# Mutating a nanobody against an ECF sigma factor

The target is an RNA polymerase sigma-70 factor (ECF subfamily) from Nocardioidaceae.

Target sequence: MSTANLSDPDLRRLLVRAATGDVEAFLDFYDATCAVTWRLELCRHGHADRAKDAVTRRYVGAWLHAAAQARSGLSARAWLLSLSPDLMPPLAWDDVARVGA

Starting nanobody, numbered sequentially rather than by an antibody scheme: AVQLQASGGGFVQPGGSLRLSCAASGFSIRRYTIGWFRQAPGKEREFVSYIFSIFGFSYYEDSVKGRFTISRDNSKNTVYLQMNSLRAEDTATYYCAAGPLFTFSRRESNYQYWGQGTQVTVSS

Co-folded model of the target and the binder:
């Protein structure tokens, strides 16, 4: 619950580990960053379901592109906020669109 | 060992409700996508719903959307499927399964751990 105290170097190390497929490192990163992320998305959308979708897309992006943080020139927190949930397709349509490929 | 246990099935009249449970042991559901599938006699197994347990994001097959609700309780390491407005066509054995984090798939082949099924029978 209260992992919000991780330093930027610690968060960056978690993202390096996540980039290698380390799910536990990614979950630690989520736990340390999720309170701010949820607050921002709830403010942006004003509706829990839309905020949930946006948070999900942001963290899917963070998982898929974790290696990019090190090259970004941003702190891990700033990098996370720089990801665009809108660049991720709706999660449901990806399953349908990729069936039969 | 990773184990999933589906339960809560039973007999119900059309329009009734049931709540299925999928209790996980040997792993944390936070690390996985949990899906529900069902198989009617003589039919192929079909997708019902999945949840990204860490976020609570959920997705449903069109035929159950609005009637079924998937949810999770991470503190109990359990996923639920609340089934409302049940119809005869919902009669099936229901299975829960776990796939990798961020499985975006309705295909059963992308789910690596499977529970034993629980029977749901909706009398016509």
């Amino acid at each position: 619950m209260s992992t919000a105290n991780l330093s930027d170097p610690d968060l960056r190390r978690l993202l390096v580990r996540a980039a290698t497929g380390d799910v536990e490192a990614f979950l630690d990163f989520y736990d340390a960053t999720c309170a701010v992320t949820w607050r921002l998305e709830l403010c942006r959308h004003g509706h829990a379901d839309r905020a949930k979708d946006a948070v999900t897309r942001r963290y899917v992006g963070a998982w898929l592109h974790a290696a990019a943080q090190a090259r970004s020139g941003l702190s891990a927190r700033a990098w996370l906020l720089s990801l665009s949930p809108d660049l991720m397709p709706p999660l449901a349509w990806d399953d349908v669109a990729r069936v039969g490929a | 060992a990773v184990q999933l246990q589906a339960s809560g099935g039973g007999f119900v009249q059309p329009g009734g409700s049931l709540r299925l449970s999928c209790a996980a042991s040997g792993f944390s559901i936070r690390r996985y996508t949990i899906g529900w599938f069902r198989q009617a006699p003589g039919k192929e197994r079909e997708f019902v719903s999945y949840i990204f347990s860490i976020f609570g994001f959920s997705y449903y097959e069109d035929s159950v959307k609005g009637r079924f609700t998937i949810s999770r309780d991470n503190s109990k390491n359990t996923v639920y499927l609340q089934m409302n407005s049940l119809r005869a066509e919902d009669t099936a054995t229901y299975y829960c399964a776990a796939g990798p984090l961020f499985t975006f798939s309705r295909r059963e082949s992308n789910y690596q751990y499977w529970g034993q099924g629980t029977q749901v029978t909706v009398s016509s």

All structures and binding outcomes described here are computed predictions, not measurements.

Trial 1. F55Y, in CDR2, is predicted to destabilize the complex. Binder F55 rests against target Y30, T56 and Y59, whereas the variant has no reliable pose. The added hydroxyl may be costly to bury where a plain ring fits.

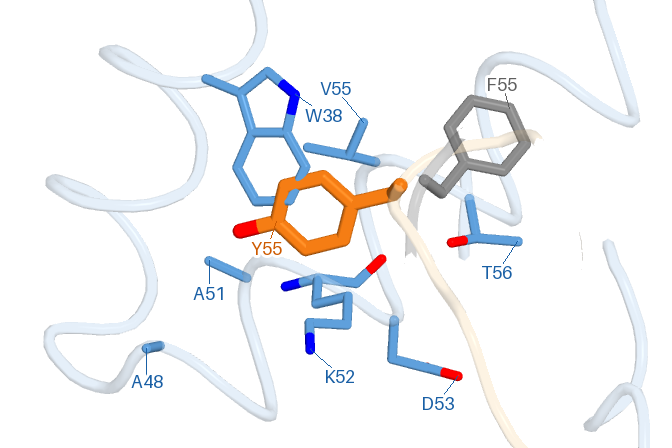
F55Y overlaid on the parent pose near target W38, K52 and T56, with the old side chain gray, the new one orange and target residues blue. Here and below, any dashes link polar atoms that lie close in one sampled model; the discussion ignores those that don't recur across predictions.

Trial 2. R30S+F104R+S105I+R106L reduces predicted binding. In the parent sequence, CDR1 residue R30 forms a salt bridge with target D31, and CDR3 residue F104 covers target V60. Losing the charge pair or putting arginine against valine could each hurt, but the variant cannot be placed with confidence.

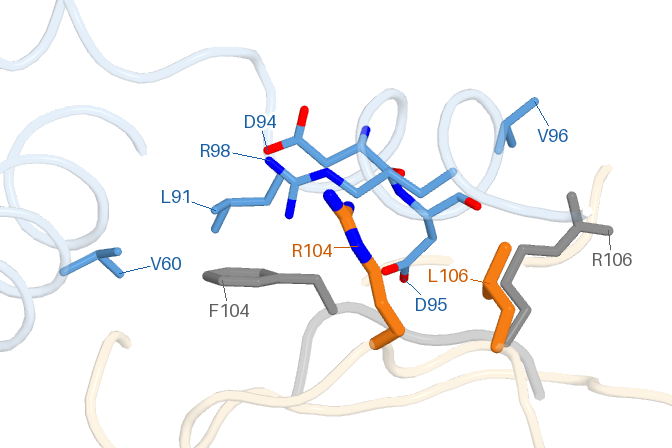
F104R and R106L overlaid on the parent pose near target V60, L91, D94 and R98.

Trial 3. With F104M, predicted affinity increases. Methionine keeps the contact with target V60 and also reaches target W93, perhaps because a flexible chain fits between helix and loop better than a rigid ring. Target Y59 meanwhile exchanges binder F55 for F102 as a partner. F104M enters the parent sequence.

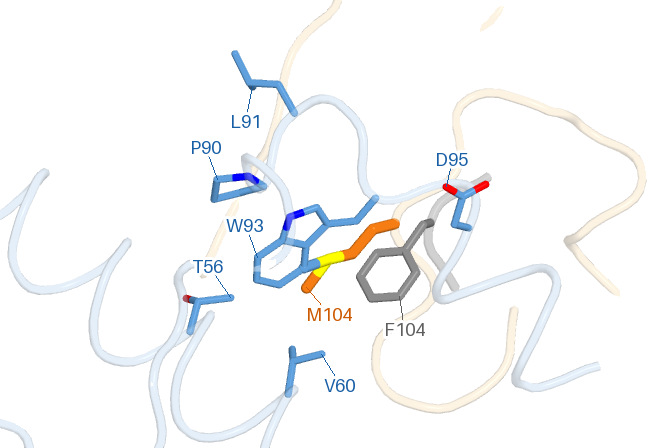
F104M beside target V60, L91 and W93.

Trial 4. R31P+F52E+F57W+S105G is predicted to bind far worse, and no dependable pose emerges. Proline cannot reproduce the salt bridge from binder R31 to target E24, and glutamate puts a charge where binder F52 lies against target T56. Either could contribute, though no mutation is isolated.

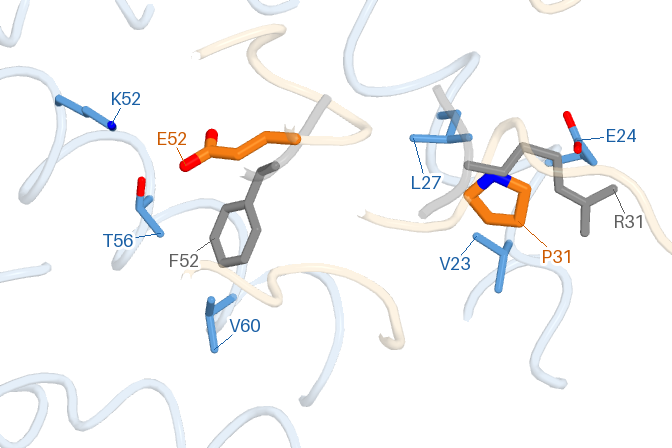
R31P and F52E with target V23, E24 and T56.

Trial 5. R31H makes the modelled interaction much weaker. Binder R31 lies along target V23 and pairs with target E24; histidine is shorter, ring-shaped and mostly neutral. With the variant's placement uncertain, this trial cannot separate lost charge from poor shape.

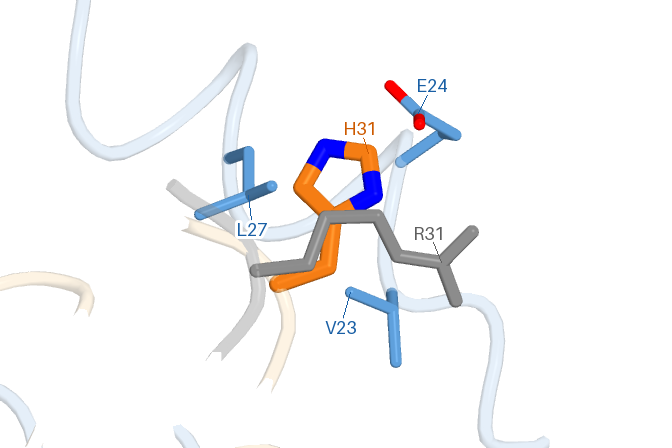
R31H near target V23, E24 and L27.

Trial 6. I54A+F57Y+R106L+R107Q is predicted to stabilize the complex. The pose shifts, and binder Y57 meets target D53, T56 and L91, where F57 met K52 and T56. Binder A54 gives up most of isoleucine's contact with target L27 and Y30, while binder F55 regains target Y59. In CDR3, L106 lies against target R98, and R107Q removes a positive charge close to that arginine. Reduced repulsion and new packing plausibly help, but the credit cannot be divided. All four mutations are carried forward.

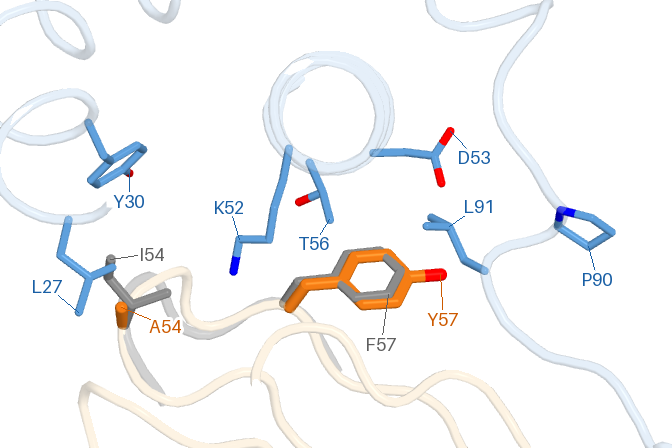
F57Y and I54A among target L27, Y30, D53, T56 and L91.

Trial 7. Predicted affinity decreases sharply with F52Q+G56Q+Y59E+N110R, which yields no trustworthy pose. In the parent sequence, F52 contacts target T56 and the G56 backbone hydrogen-bonds to target K52, while binder Y59 and N110 lack steady partners. Losing the ring or glycine's backbone freedom may disturb CDR2.

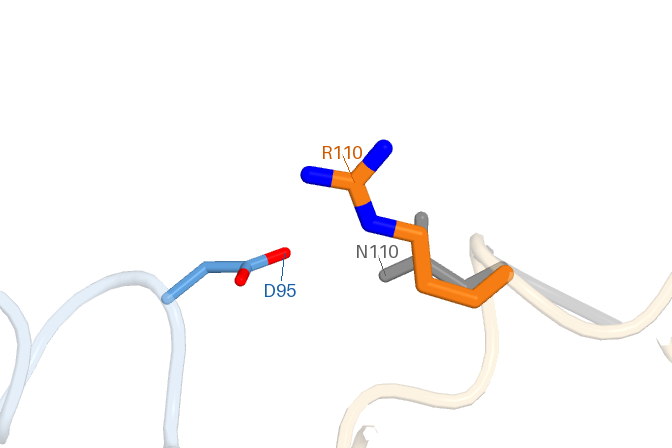
N110R overlaid on the parent pose near target D95.

Trial 8. S58T+M104F is predicted to destabilize the complex greatly. Binder position 58 has no lasting target contact before or after. The pose moves, and the ring at binder 104 keeps target V60 but trades target L91 for W93 and V96. These new contacts apparently do not make up for the altered fit.

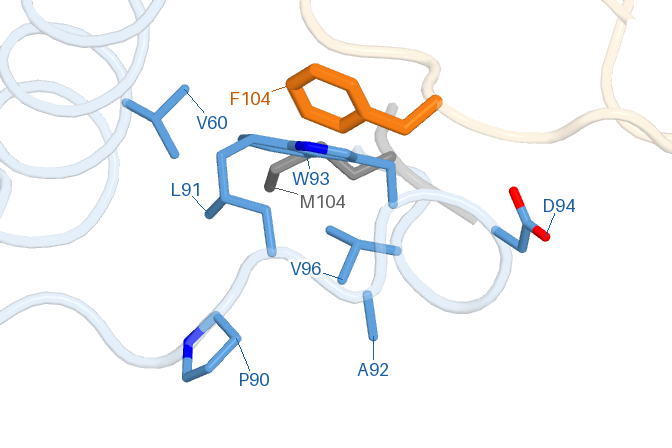
M104F among target V60, L91, W93 and V96.

Trial 9. Y50G+A54W+F55V+M104V leaves predicted binding about unchanged. In a shifted pose, binder W54 spreads over target F26, L27, Y30 and Y59, while the valine replacing binder F55 only grazes the surface. Binder V104 leaves target V60 and L91 for W93, which binder G50 brushes, and binder F102 gains a backbone hydrogen bond to target A97. Bulk gained at 54 may offset bulk lost at 55. The parent sequence is retained.

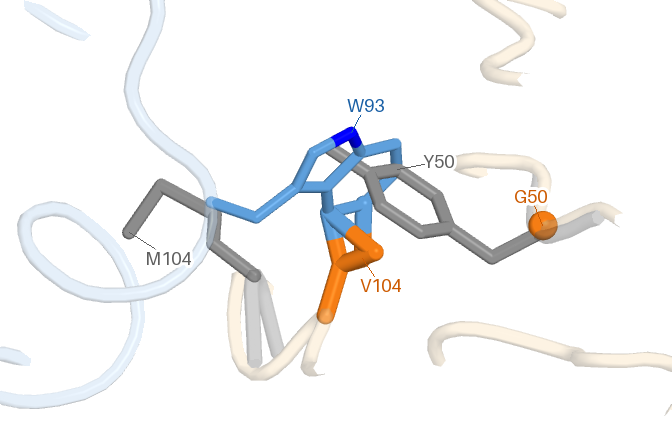
M104V and Y50G near target W93, with the parent binder overlaid on the new pose.

Trial 10. Y50W+Y57S is predicted to bind worse. Binder S57 gains a hydrogen bond to target T56 and touches K52, but loses tyrosine's contacts with target D53 and L91. Binder position 50 also loses its light touch on L91. One hydrogen bond may be too little to replace that coverage.

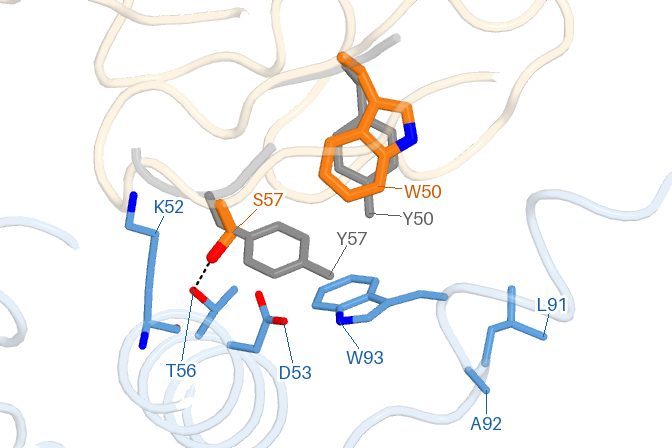
Y57S and Y50W with target K52, D53, T56 and L91.

Trial 11. With M104F alone, the modelled interaction gets weaker. Phenylalanine again keeps target V60 and exchanges target L91 for W93. This agrees with trial 3 that methionine fits better, and the steeper decline in trial 8 suggests that S58T carries its own cost there.

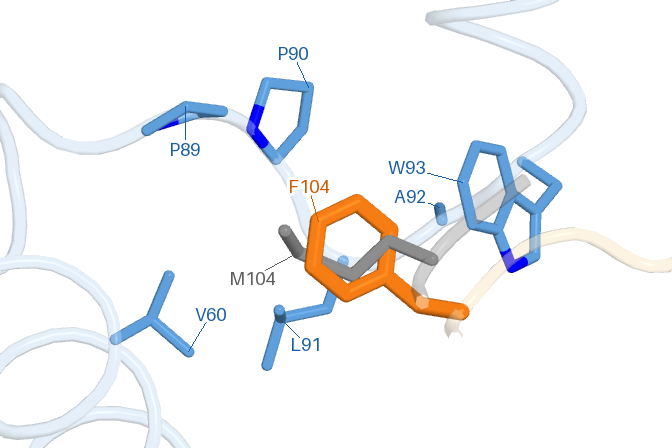
M104F beside target V60, L91 and W93.

Trial 12. F102R+M104V strongly reduces predicted binding, leaving no credible pose. Binder F102 sits among target F26, Y59, V60 and W63, a hydrophobic cluster ill suited to a charge. F102R is the likelier culprit, since M104V is tolerated in trial 9, although alongside different mutations.

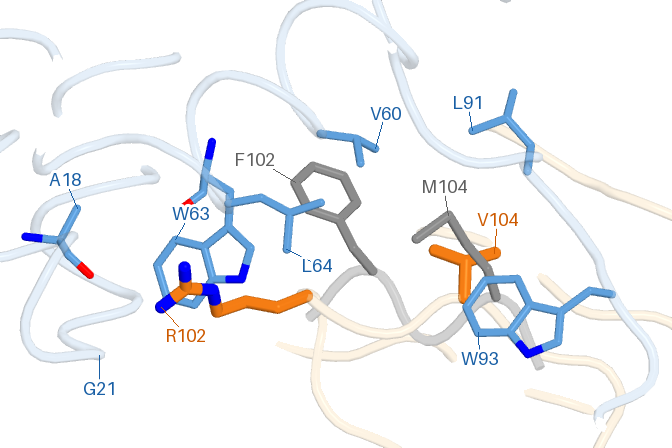
F102R and M104V overlaid on the parent pose near target V60, W63, L91 and W93.

Trial 13. Predicted affinity decreases with L106V. Both side chains contact target R98, but the pose shifts. The shorter, beta-branched valine may fit less comfortably, though the contacts alone do not explain the loss.

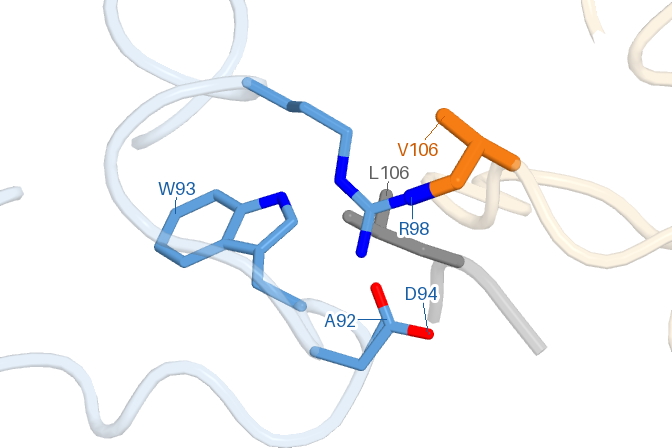
L106V near target W93, D94 and R98.

Trial 14. After R31T, predicted binding is essentially unchanged. Threonine loses the salt bridge to target E24 yet still contacts V23 and E24, and both it and binder A54 now settle against target L27. The charge therefore seems dispensable, so histidine's effect in the earlier parent sequence may reflect shape. R31T is not kept.

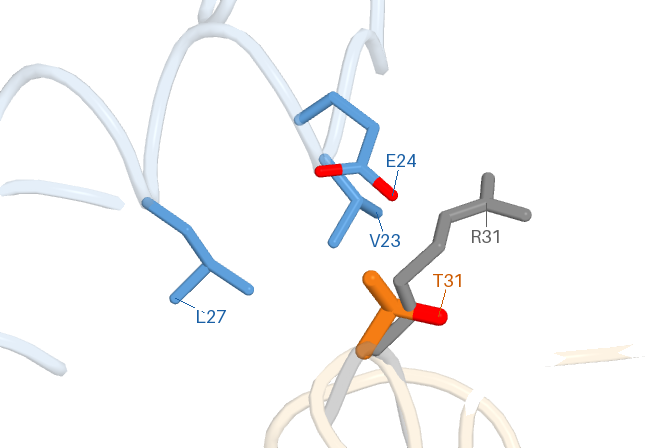
R31T beside target V23, E24 and L27.

Trial 15. R30K+L106I is predicted to bind much worse. Binder K30 loses the salt bridge to target D31 and merely skims L27, while binder I106 loses hold of target R98. Preserving charge and hydrophobicity seems insufficient without the same geometry, though either mutation could dominate.

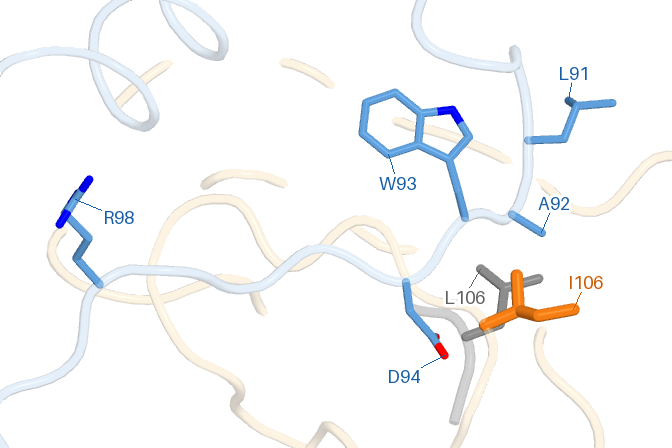
L106I near target W93, D94 and R98.

Trial 16. N110L, in CDR3, weakens the modelled interaction. Neither residue touches the target consistently, so the contacts offer no explanation. A polar side chain may better support the binder's loop.

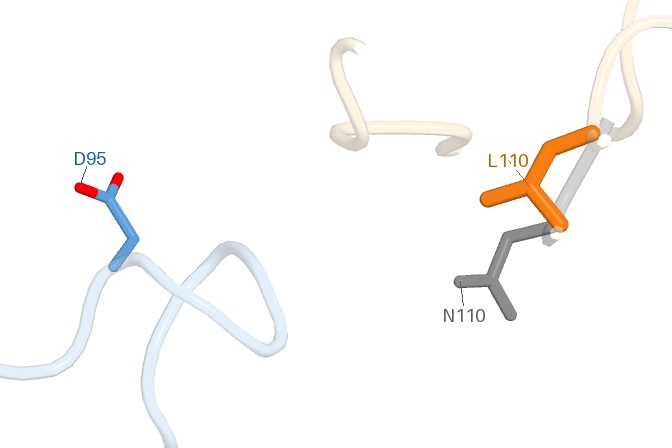
N110L near target D95.

Trial 17. F52H+Y59R+S105G+N110V is predicted to destabilize the complex severely, and its pose is unresolved. Binder F52, which lies on target T56, becomes more polar, and glycine may loosen CDR3 where S105 brushes target W93. Binder Y59 and N110 have no steady contacts to lose, and the cause remains uncertain.

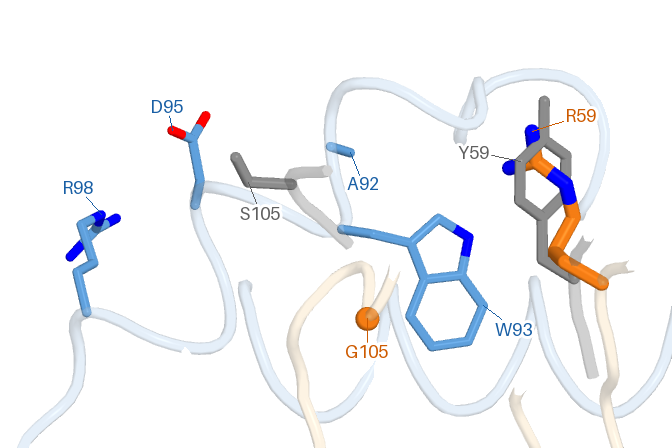
Binder Y59R and S105G near target A92, W93 and D95.

Trial 18. With R31S+Q107S, predicted binding is improved. Binder S31 gives up the salt bridge to target E24 and only lightly touches V23 and L27. Binder S107 just reaches target D95, where glutamine had no steady partner. Such faint contacts do not explain the gain, though smaller side chains may let the loops settle. Both mutations are kept.

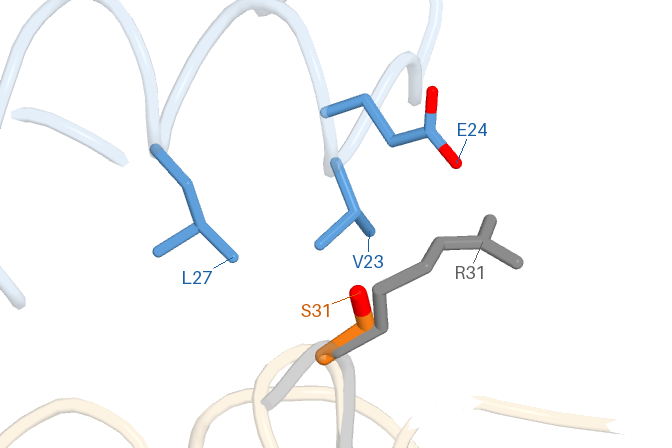
R31S beside target V23, E24 and L27.

The best design overall carries R31S+I54A+F57Y+F104M+R106L+R107S. Its interface is modelled with confidence, and it is predicted to bind far better than the starting nanobody.

Final sequence: AVQLQASGGGFVQPGGSLRLSCAASGFSIRSYTIGWFRQAPGKEREFVSYIFSAFGYSYYEDSVKGRFTISRDNSKNTVYLQMNSLRAEDTATYYCAAGPLFTMSLSESNYQYWGQGTQVTVSS

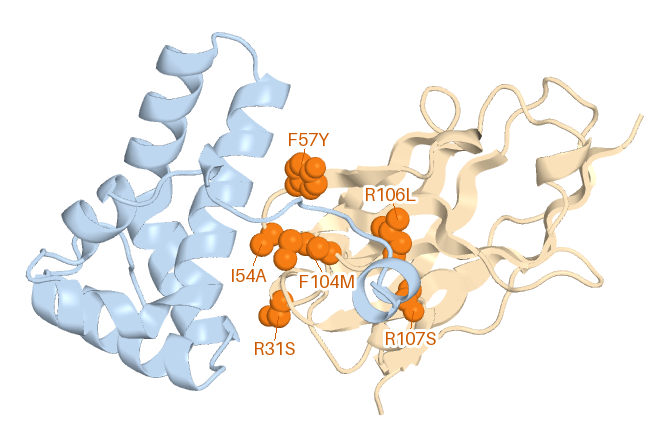
The final complex, with the target pale blue, the binder pale orange and side chains that differ from the start as orange spheres.

The predictions favor a hydrophobic core against the target's helices. Binder L101 and F102 together cover target V23, F26, Y59, V60 and W63. CDR2 adds aromatic rings, with F55 on target Y30 and Y59, F52 on target T56, and Y57 spanning target D53, T56 and L91. Binder R30 pairs with target D31, and the backbone of binder G56 bonds to target K52.

Along the target's loop, the predictions favor flexible methionine at binder 104 and leucine at 106, both of which finish with packing and backbone hydrogen bonds to target W93. The polar binder residues S105 and N110 hydrogen-bond to target D95, while small side chains suffice at binder 31, 54 and 107.

In the binder, the predictions argue against tyrosine at 55, histidine at 31, phenylalanine at 104, valine at 106 and leucine at 110. With less certainty, because these mutations come only in combinations, they also discourage replacing R30, making position 52 polar or putting a charge at 102.